Mutating a nanobody against ribosomal silencing factor RsfS

The target is RsfS, a ribosomal silencing factor from Porphyromonas. Its binding site spans a set of strands, the helical surface beside them and several loops, and the binder is a 124-residue nanobody.

Target sequence: MKTTTANSKALVDSIVEGIKEKKGKNIVIIDMANVDDSICNYMVIAEGNTPVQVEAIQDSVLDTARIQTGEKPLHSHIGNGEWVAMDYVDVMVHIFVPALREFYNIEQLWADAKQIRLENE

Starting nanobody: DVQLVESGGGLVQAGGSLRLSCAASGFISPSDILYWGRQAPGKGREWVSGIRTGSDSTAYASSVKGRFTISRDNAKNTLYLQMNNLKPEDTALYYCARRALIPQYSPGDPLEHWGQGTQVTVSS

This is the structural model for those sequences.
């Protein structure tokens, strides 16, 4: 069983704050502690209604995480705004428009992991 | 670049079985997801089944669970879909895909690749 480090948890909190700042919705945190061969400690998945909002959420996450934890992603992807991803090594962040989130079904692939769905505001 | 080539489609009577194969070339990361999708005439794409690279963890759309089994052979870099008890509503172009969960290490490489697909037609 893998346990969360304090840095990973603080980073997740900052990422969630950044998502909420730009009205990201349906935030799910996938805790990898009990996942064999896990490549990270957490995945954070959320959505924005439009590509413009998805990109705004990514920018907000980048800023909030850097200011609050000093962390910058090792890699990031901005595509055409329908799907953005940020690799913080310990934490993987995916922001989708709703149709792509439903299509890719990441949550079902990690159904064996603990998943925390945050309330929308 | 990742390239994916599907085979094994065809015409089959309802209740029958087919096994689809997807030969992958190029690098597949342990963090990637491999999956099968399908597109029926006049419909959007539908996710069918996926498997996590580096484990045997699988997931299935509710419409196929219990009838389809996804598997892979890492040594041959090949993804399989065993389809049993086929129904006319399973008729579609089936394609395999690779989705990266970690942003790409090479400039310009998309996070998702998929093949041209293989047709499955289930007659009543």
């Amino acid at each position: 069983m893998k346990t969360t480090t304090a840095n990973s948890k603080a980073l997740v909190d900052s990422i969630v704050e950044g998502i909420k700042e730009k009205k990201g919705k349906n935030i799910v945190i996938i805790d990898m502690a009990n996942v064999d061969d896990s490549i990270c400690n957490y995945m954070v998945i959320a959505e924005g209604n439009t590509p413009v909002q998805v990109e705004a959420i990514q920018d907000s996450v980048l800023d909030t995480a850097r200011i609050q934890t000093g962390e910058k992603p090792l890699h990031s992807h901005i595509g055409n705004g329908e799907w953005v991803a940020m690799d913080y090594v310990d934490v993987m962040v995916h922001i989708f428009v709703p149709a792509l989130r439903e299509f890719y079904n990441i949550e079902q692939l990690w159904a064996d992991a603990k998943q925390i769905r945050l309330e929308n505001e | 670049d990742v390239q994916l080539v599907e085979s094994g489609g065809g015409l089959v009577q309802a209740g029958g079985s087919l096994r689809l194969s997807c030969a992958a070339s190029g690098f597949i990361s342990p963090s990637d997801i491999l999956y099968w999708g399908r597109q029926a005439p006049g419909k959007g794409r539908e996710w069918v089944s996926g498997i996590r690279t580096g484990s045997d963890s699988t997931a299935y759309a509710s419409s196929v669970k219990g009838r389809f089994t996804i598997s892979r052979d890492n040594a041959k870099n090949t993804l399989y879909l065993q389809m049993n008890n086929l129904k006319p509503e399973d008729t579609a172009l089936y394609y395999c895909a690779r989705r990266a969960l970690i942003p790409q290490y090479s400039p310009g490489d998309p996070l998702e690749h998929w093949g041209q697909g293989t047709q499955v037609t289930v007659s009543s």

Residues are numbered sequentially along each chain, without an antibody numbering scheme. The target's helices present the largely hydrophobic F103, Y104, I106, L109 and W110. Its strands contribute H75, W83, D87 and H94, and its loops add I39 and the acidic D37 and D112. All structures and binding effects described here are computed, and none has been measured. Each step mutates the best nanobody so far, called the current lead, and is compared with it.

1. The L101S substitution in CDR3 reduces predicted affinity for the target. The leucine rests against target H94 and W110 and makes a backbone hydrogen bond to H94. The variant cannot be placed reliably on the target, but a small, polar serine would presumably leave that space poorly filled.

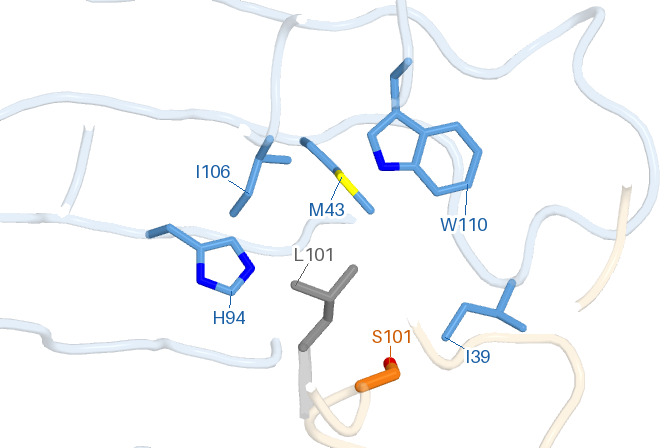
L101S near target H94, I106 and W110, with the old side chain in gray, the new one in orange and target residues in blue. Dashes in these pictures mark polar contacts in a single prediction; the description keeps to bonds found in a majority of the models.

2. Here is what A59Y in CDR2 and L101Q in CDR3 do together: they lower predicted affinity. In the current lead, A59 lies against target Q108 and L109, and L101 against target H94 and W110. The variant yields no dependable structure. Crowding by tyrosine and the polarity of glutamine are both plausible causes.

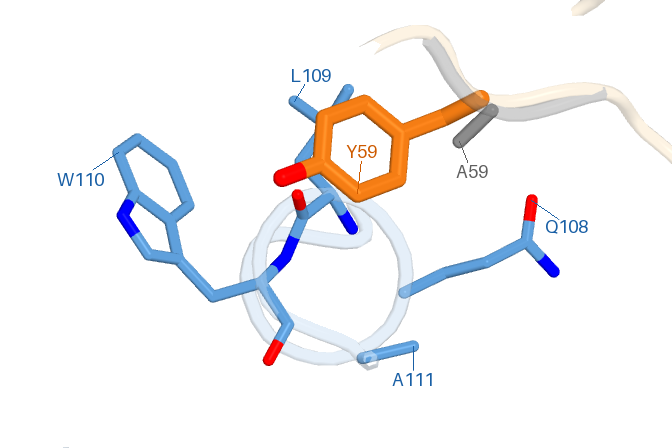
A59Y, overlaid on the earlier pose, beside target Q108, L109 and W110.

3. The R52W variant, altered in CDR2, is expected to bind less strongly. The arginine lies along target W110 and forms a salt bridge with target D112. How the variant would sit is uncertain, but tryptophan has no charge with which to replace that bridge.

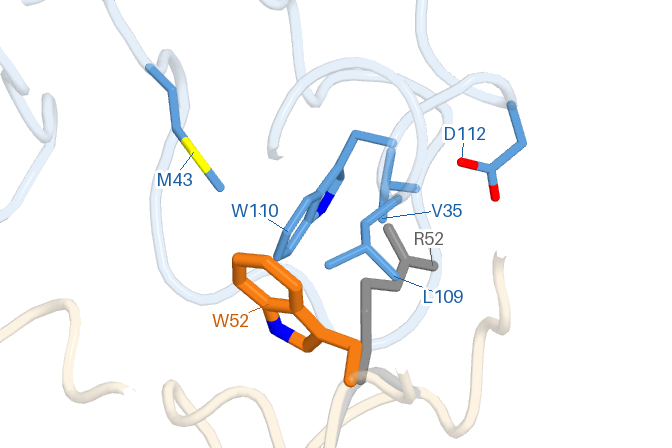
R52W, overlaid on the earlier pose, near target L109, W110 and D112.

4. The paired substitutions P30R in CDR1 and Q104R in CDR3 enhance predicted affinity. Binder Q104 only grazes target H75, whereas R104 lies against target L74, H75 and D87, making both a salt bridge and a backbone hydrogen bond with D87. Binder position 30 goes from no steady contact to brushing target D36, D37 and I39, while binder Y35 loses target Y104. The contacts suggest that R104 matters more, although neither mutation is tested alone. Both are carried forward.

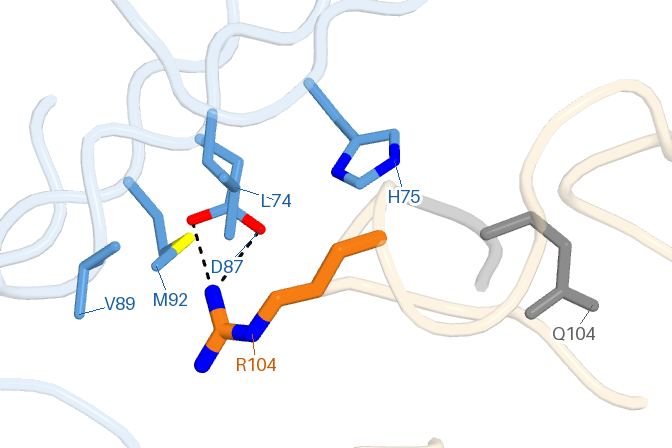
Q104R, with the old binder overlaid on the new pose, near target L74, H75 and D87.

5. Here is what R99F in CDR3 does to this binder: it raises predicted affinity. The arginine contacts target W83 and Y104, and phenylalanine keeps both while reaching target F96 and I106. This largely aromatic patch seems to prefer a nonpolar partner to a charged one. Among other changes, binder Y35 regains target Y104 and binder Y95 meets target F103. F99 joins the current lead.

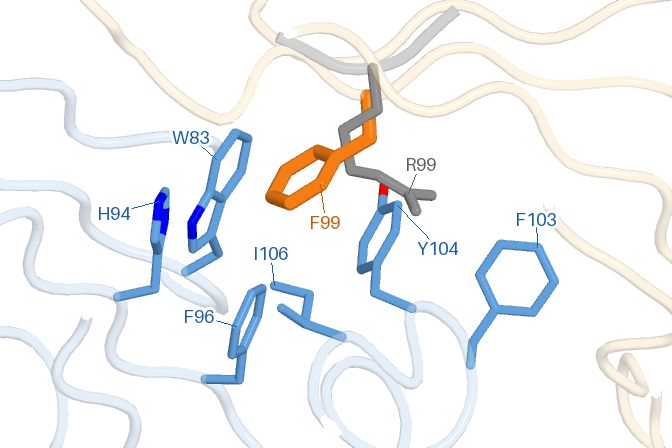
R99F among target W83, F96, Y104 and I106.

6. The S55R variant, altered in CDR2, is predicted to bind less strongly. The serine hydrogen-bonds to target D37. Arginine instead pairs with target D112, and binder R52 loses a salt bridge that it makes to D37 in the current lead. The new ion pair apparently does not repay the contacts it displaces.

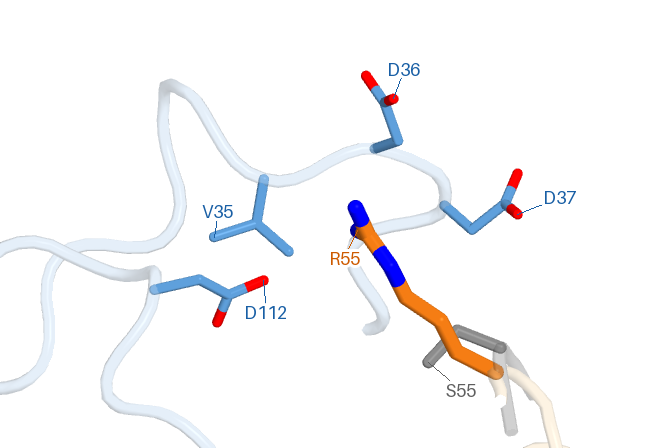
S55R near target V35, D37 and D112.

7. The CDR2 substitutions I51W and R52V together greatly reduce predicted affinity. Binder I51 has only a glancing contact with target L109. Binder R52, however, bridges to target D37 and D112, hydrogen-bonds to the backbone of target L109 and lies against L109 and W110. Valine cannot supply those polar bonds, though without a reliable model of the variant its share of the loss is unclear.

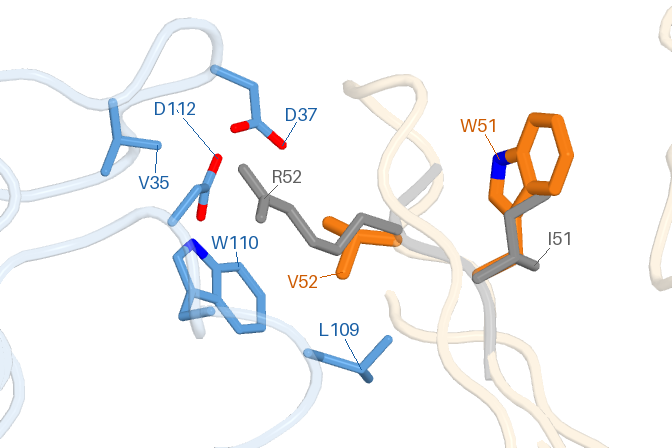
R52V and I51W, overlaid on the earlier pose, near target D37, L109, W110 and D112.

8. Here is what R52I does on its own: it sharply lowers predicted affinity. Isoleucine still touches target L109 and W110, but the arginine's salt bridges and hydrogen bond vanish, and binder S55 lets go of target D37. Hydrophobic contact alone appears insufficient beside these acidic loops.

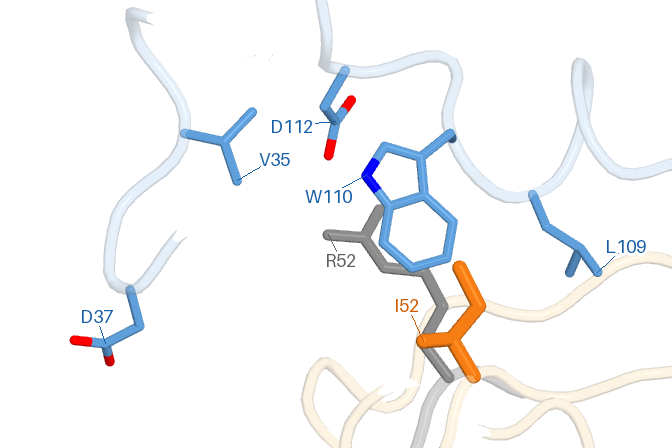
R52I beside target D37, L109, W110 and D112.

9. The variant carrying R52Y and R104V is expected to bind less strongly. Of the old contacts at binder position 52, tyrosine retains only target W110. The valine meets target H75 in place of L74 and D87. Each mutation removes a positive charge from an acidic partner, so either could contribute.

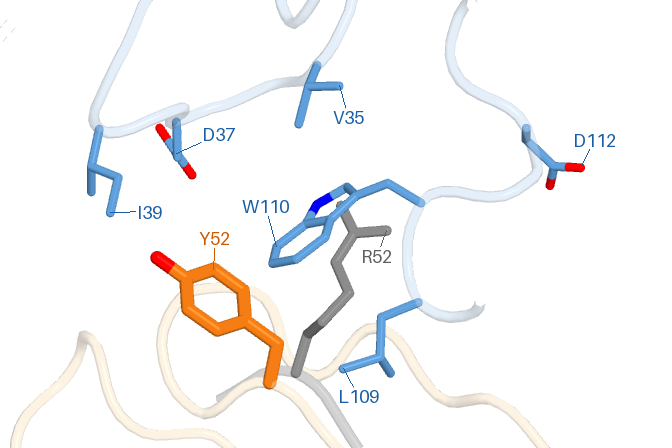
R52Y near target D37, W110 and D112.

10. The S55P substitution reduces modelled affinity. Proline settles against target V35 but has no hydroxyl to offer target D37, and the salt bridge from binder R52 to D37 also disappears. As with S55R, this suggests that serine helps hold a small polar network together.

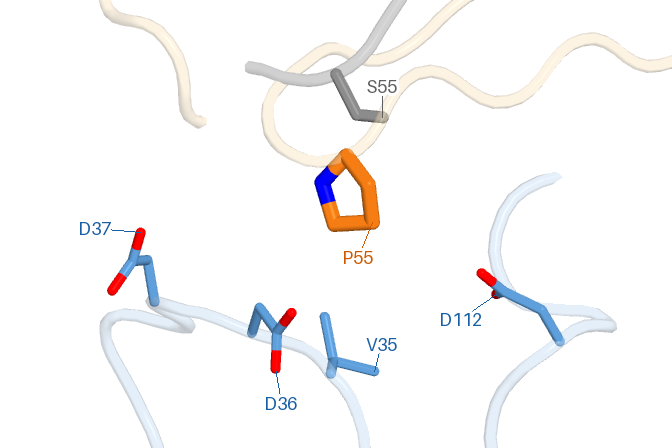
S55P beside target V35, D36 and D37.

11. Here is what G50F in CDR2 does: it lowers predicted affinity. Glycine scarcely reaches target L109, while phenylalanine presses against both Q108 and L109. However, binder I33 loses target W110, binder W47 loses target Q108, and binder R52 loses its hydrogen bond to L109. The ring probably crowds neighbors that are already well placed.

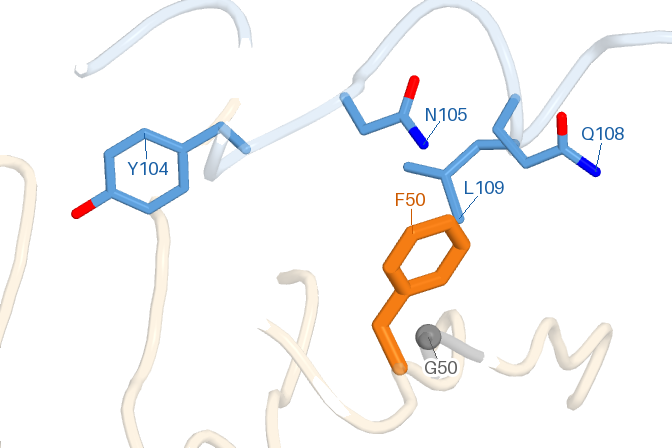
G50F near target Y104, Q108 and L109.

12. The R52M variant is predicted to bind far less strongly. Methionine resembles the long stem of arginine and preserves contact with target L109 and W110, but it makes none of the polar bonds. Binder S31, I33 and S55 also lose interactions. Length and flexibility seem a poor substitute for the charged tip.

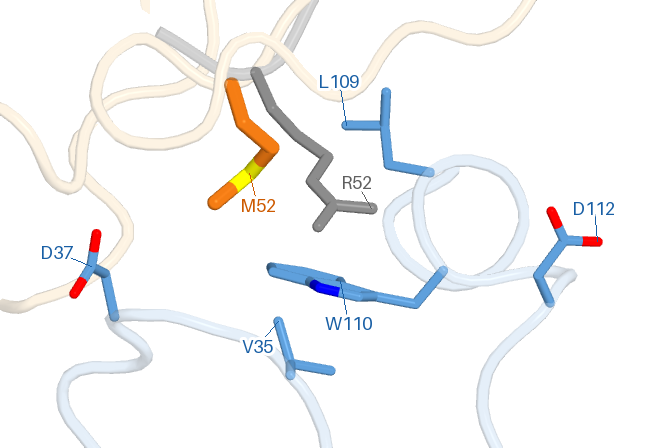
R52M among target D37, L109, W110 and D112.

13. The R52V substitution alone reduces predicted affinity. Valine keeps target L109 and W110 but gives up the polar bonds, and binder S55 again loses target D37. The drop is smaller than in step 7, implying that I51W adds to the cost there. The contacts do not explain why valine fares less badly than isoleucine or methionine.

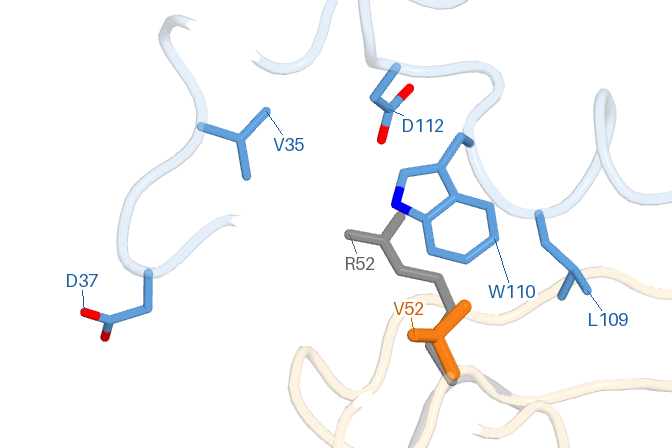
R52V near target D37, L109, W110 and D112.

14. Here is what S31T in CDR1 does: it leaves predicted affinity about the same. Serine and threonine both rest on target I39, so the added methyl group seems to offer little. The current lead keeps serine.

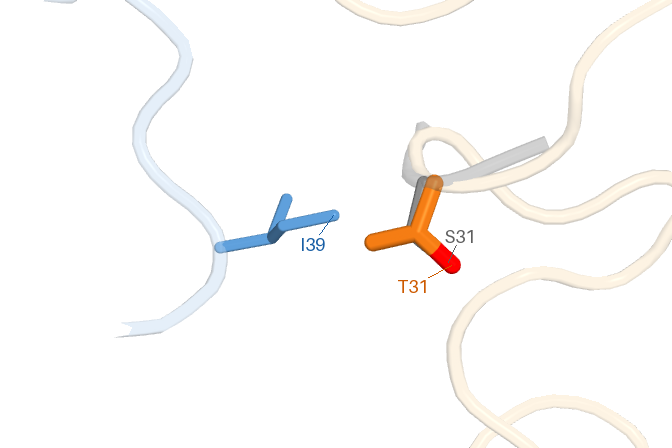
S31T beside target I39.

15. The F99L variant is expected to bind more strongly. Leucine retains target W83 and Y104 but gives up target F96 and I106. Meanwhile, binder L101 gains target W83 and binder Y105 gains target I39, although some framework contact is lost. A smaller hydrophobic side chain may let the rest of CDR3 settle more closely. L99 is carried forward.

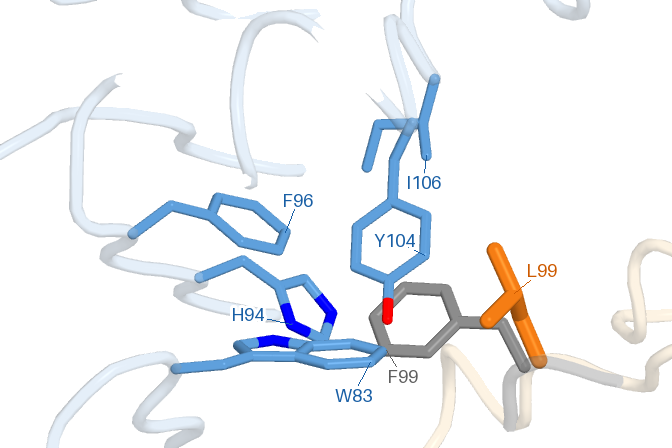
F99L among target W83, F96, Y104 and I106.

16. The E112F substitution in CDR3 reduces predicted affinity. The glutamate hydrogen-bonds to target Y104, whereas phenylalanine touches target F103 and Y104 without that bond. Despite gains elsewhere, the contacts that binder L101 and Y105 acquire in step 15 disappear. A hydrogen-bond acceptor appears more useful here than another ring.

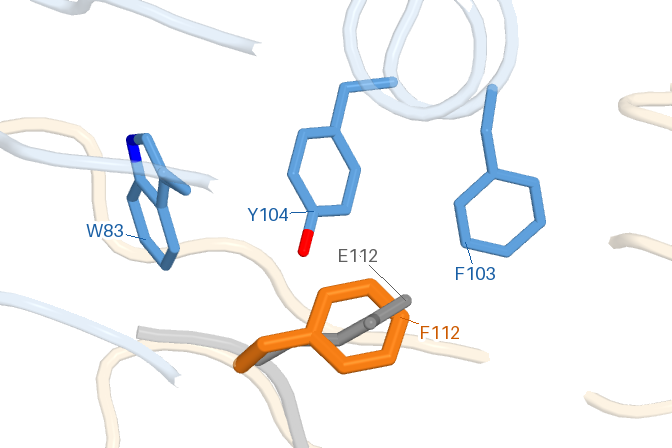
E112F near target W83, F103 and Y104.

17. Here is what R52V does now that the current lead carries L99: it again lowers predicted affinity. Valine maintains contact with target L109 and W110 but loses the salt bridge to target D112 and the hydrogen bond to the L109 backbone. No other contacts change, which strengthens the case that these bonds matter.

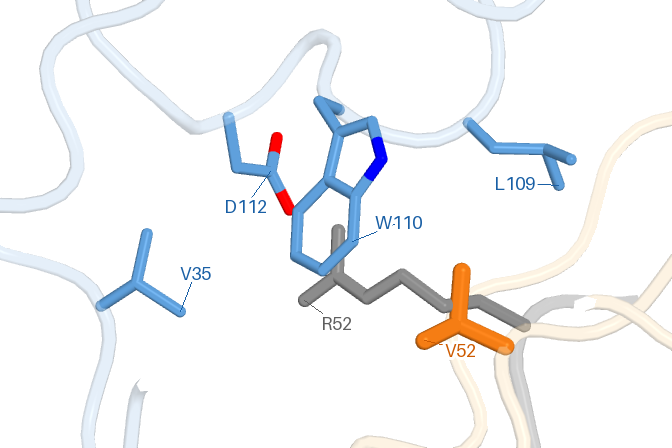
R52V beside target L109, W110 and D112.

18. The variant combining Y35H in CDR1 with R104G in CDR3 is predicted to bind far less strongly. Binder Y35 lies against target F103 and Y104, while histidine only skims Y104. Glycine surrenders the arginine's hold on target L74 and D87 and hardly reaches target H75. The nanobody also shifts on the target, plausibly because separate anchors weaken at once, but their effects cannot be separated.

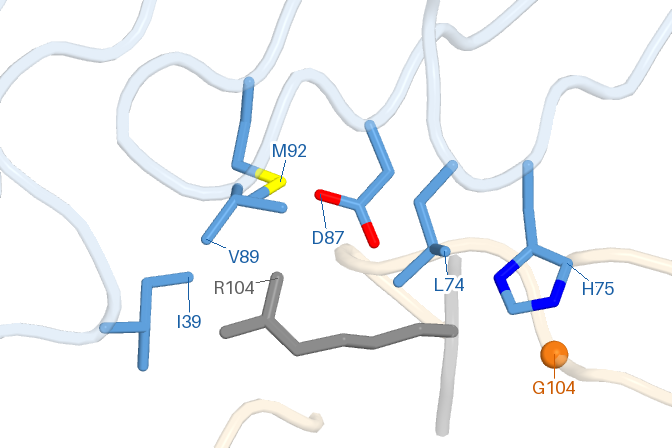
R104G near target L74, H75 and D87.

The best design overall is the lead from step 15. It differs from the starting nanobody by P30R, R99L and Q104R, and its predicted binding is far better.

Final nanobody: DVQLVESGGGLVQAGGSLRLSCAASGFISRSDILYWGRQAPGKGREWVSGIRTGSDSTAYASSVKGRFTISRDNAKNTLYLQMNNLKPEDTALYYCARLALIPRYSPGDPLEHWGQGTQVTVSS

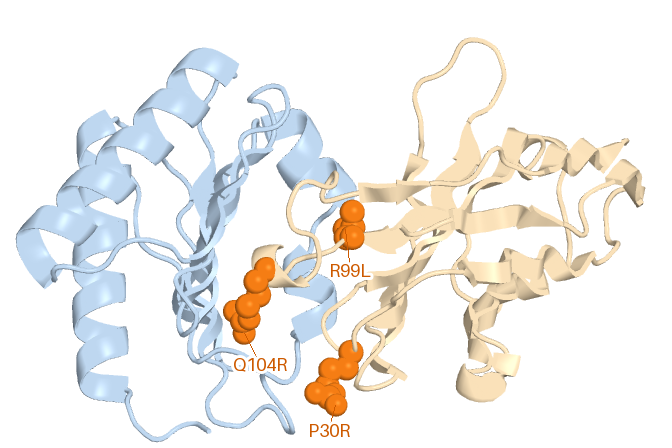
The final complex, with the target in pale blue, the binder in pale orange and the side chains that differ from the start as orange spheres.

The predictions favor a binder with a hydrophobic center and polar anchors around it. At the center, binder position 99 faces target W83 and Y104 and does best with leucine, followed by phenylalanine and then arginine. Binder L101 fits among target M43, W83, H94, I106 and W110. Binder I33, Y35, W47 and A59 cover the helical surface, although none is tested alone.

Around this center, the clearest preference is for arginine at binder position 52, where it combines contact with target L109 and W110 with a salt bridge to target D112. Arginine at binder position 104, paired with target D87, also appears favored, though the evidence comes only from double mutations. Binder S55, near target D37, and binder E112, bonded to target Y104, are best kept.

The predictions argue against uncharged replacements at binder position 52, polar side chains at 101 and a bulky ring at 50. Against this target, a new contact tends not to pay when it displaces an existing salt bridge or hydrogen bond.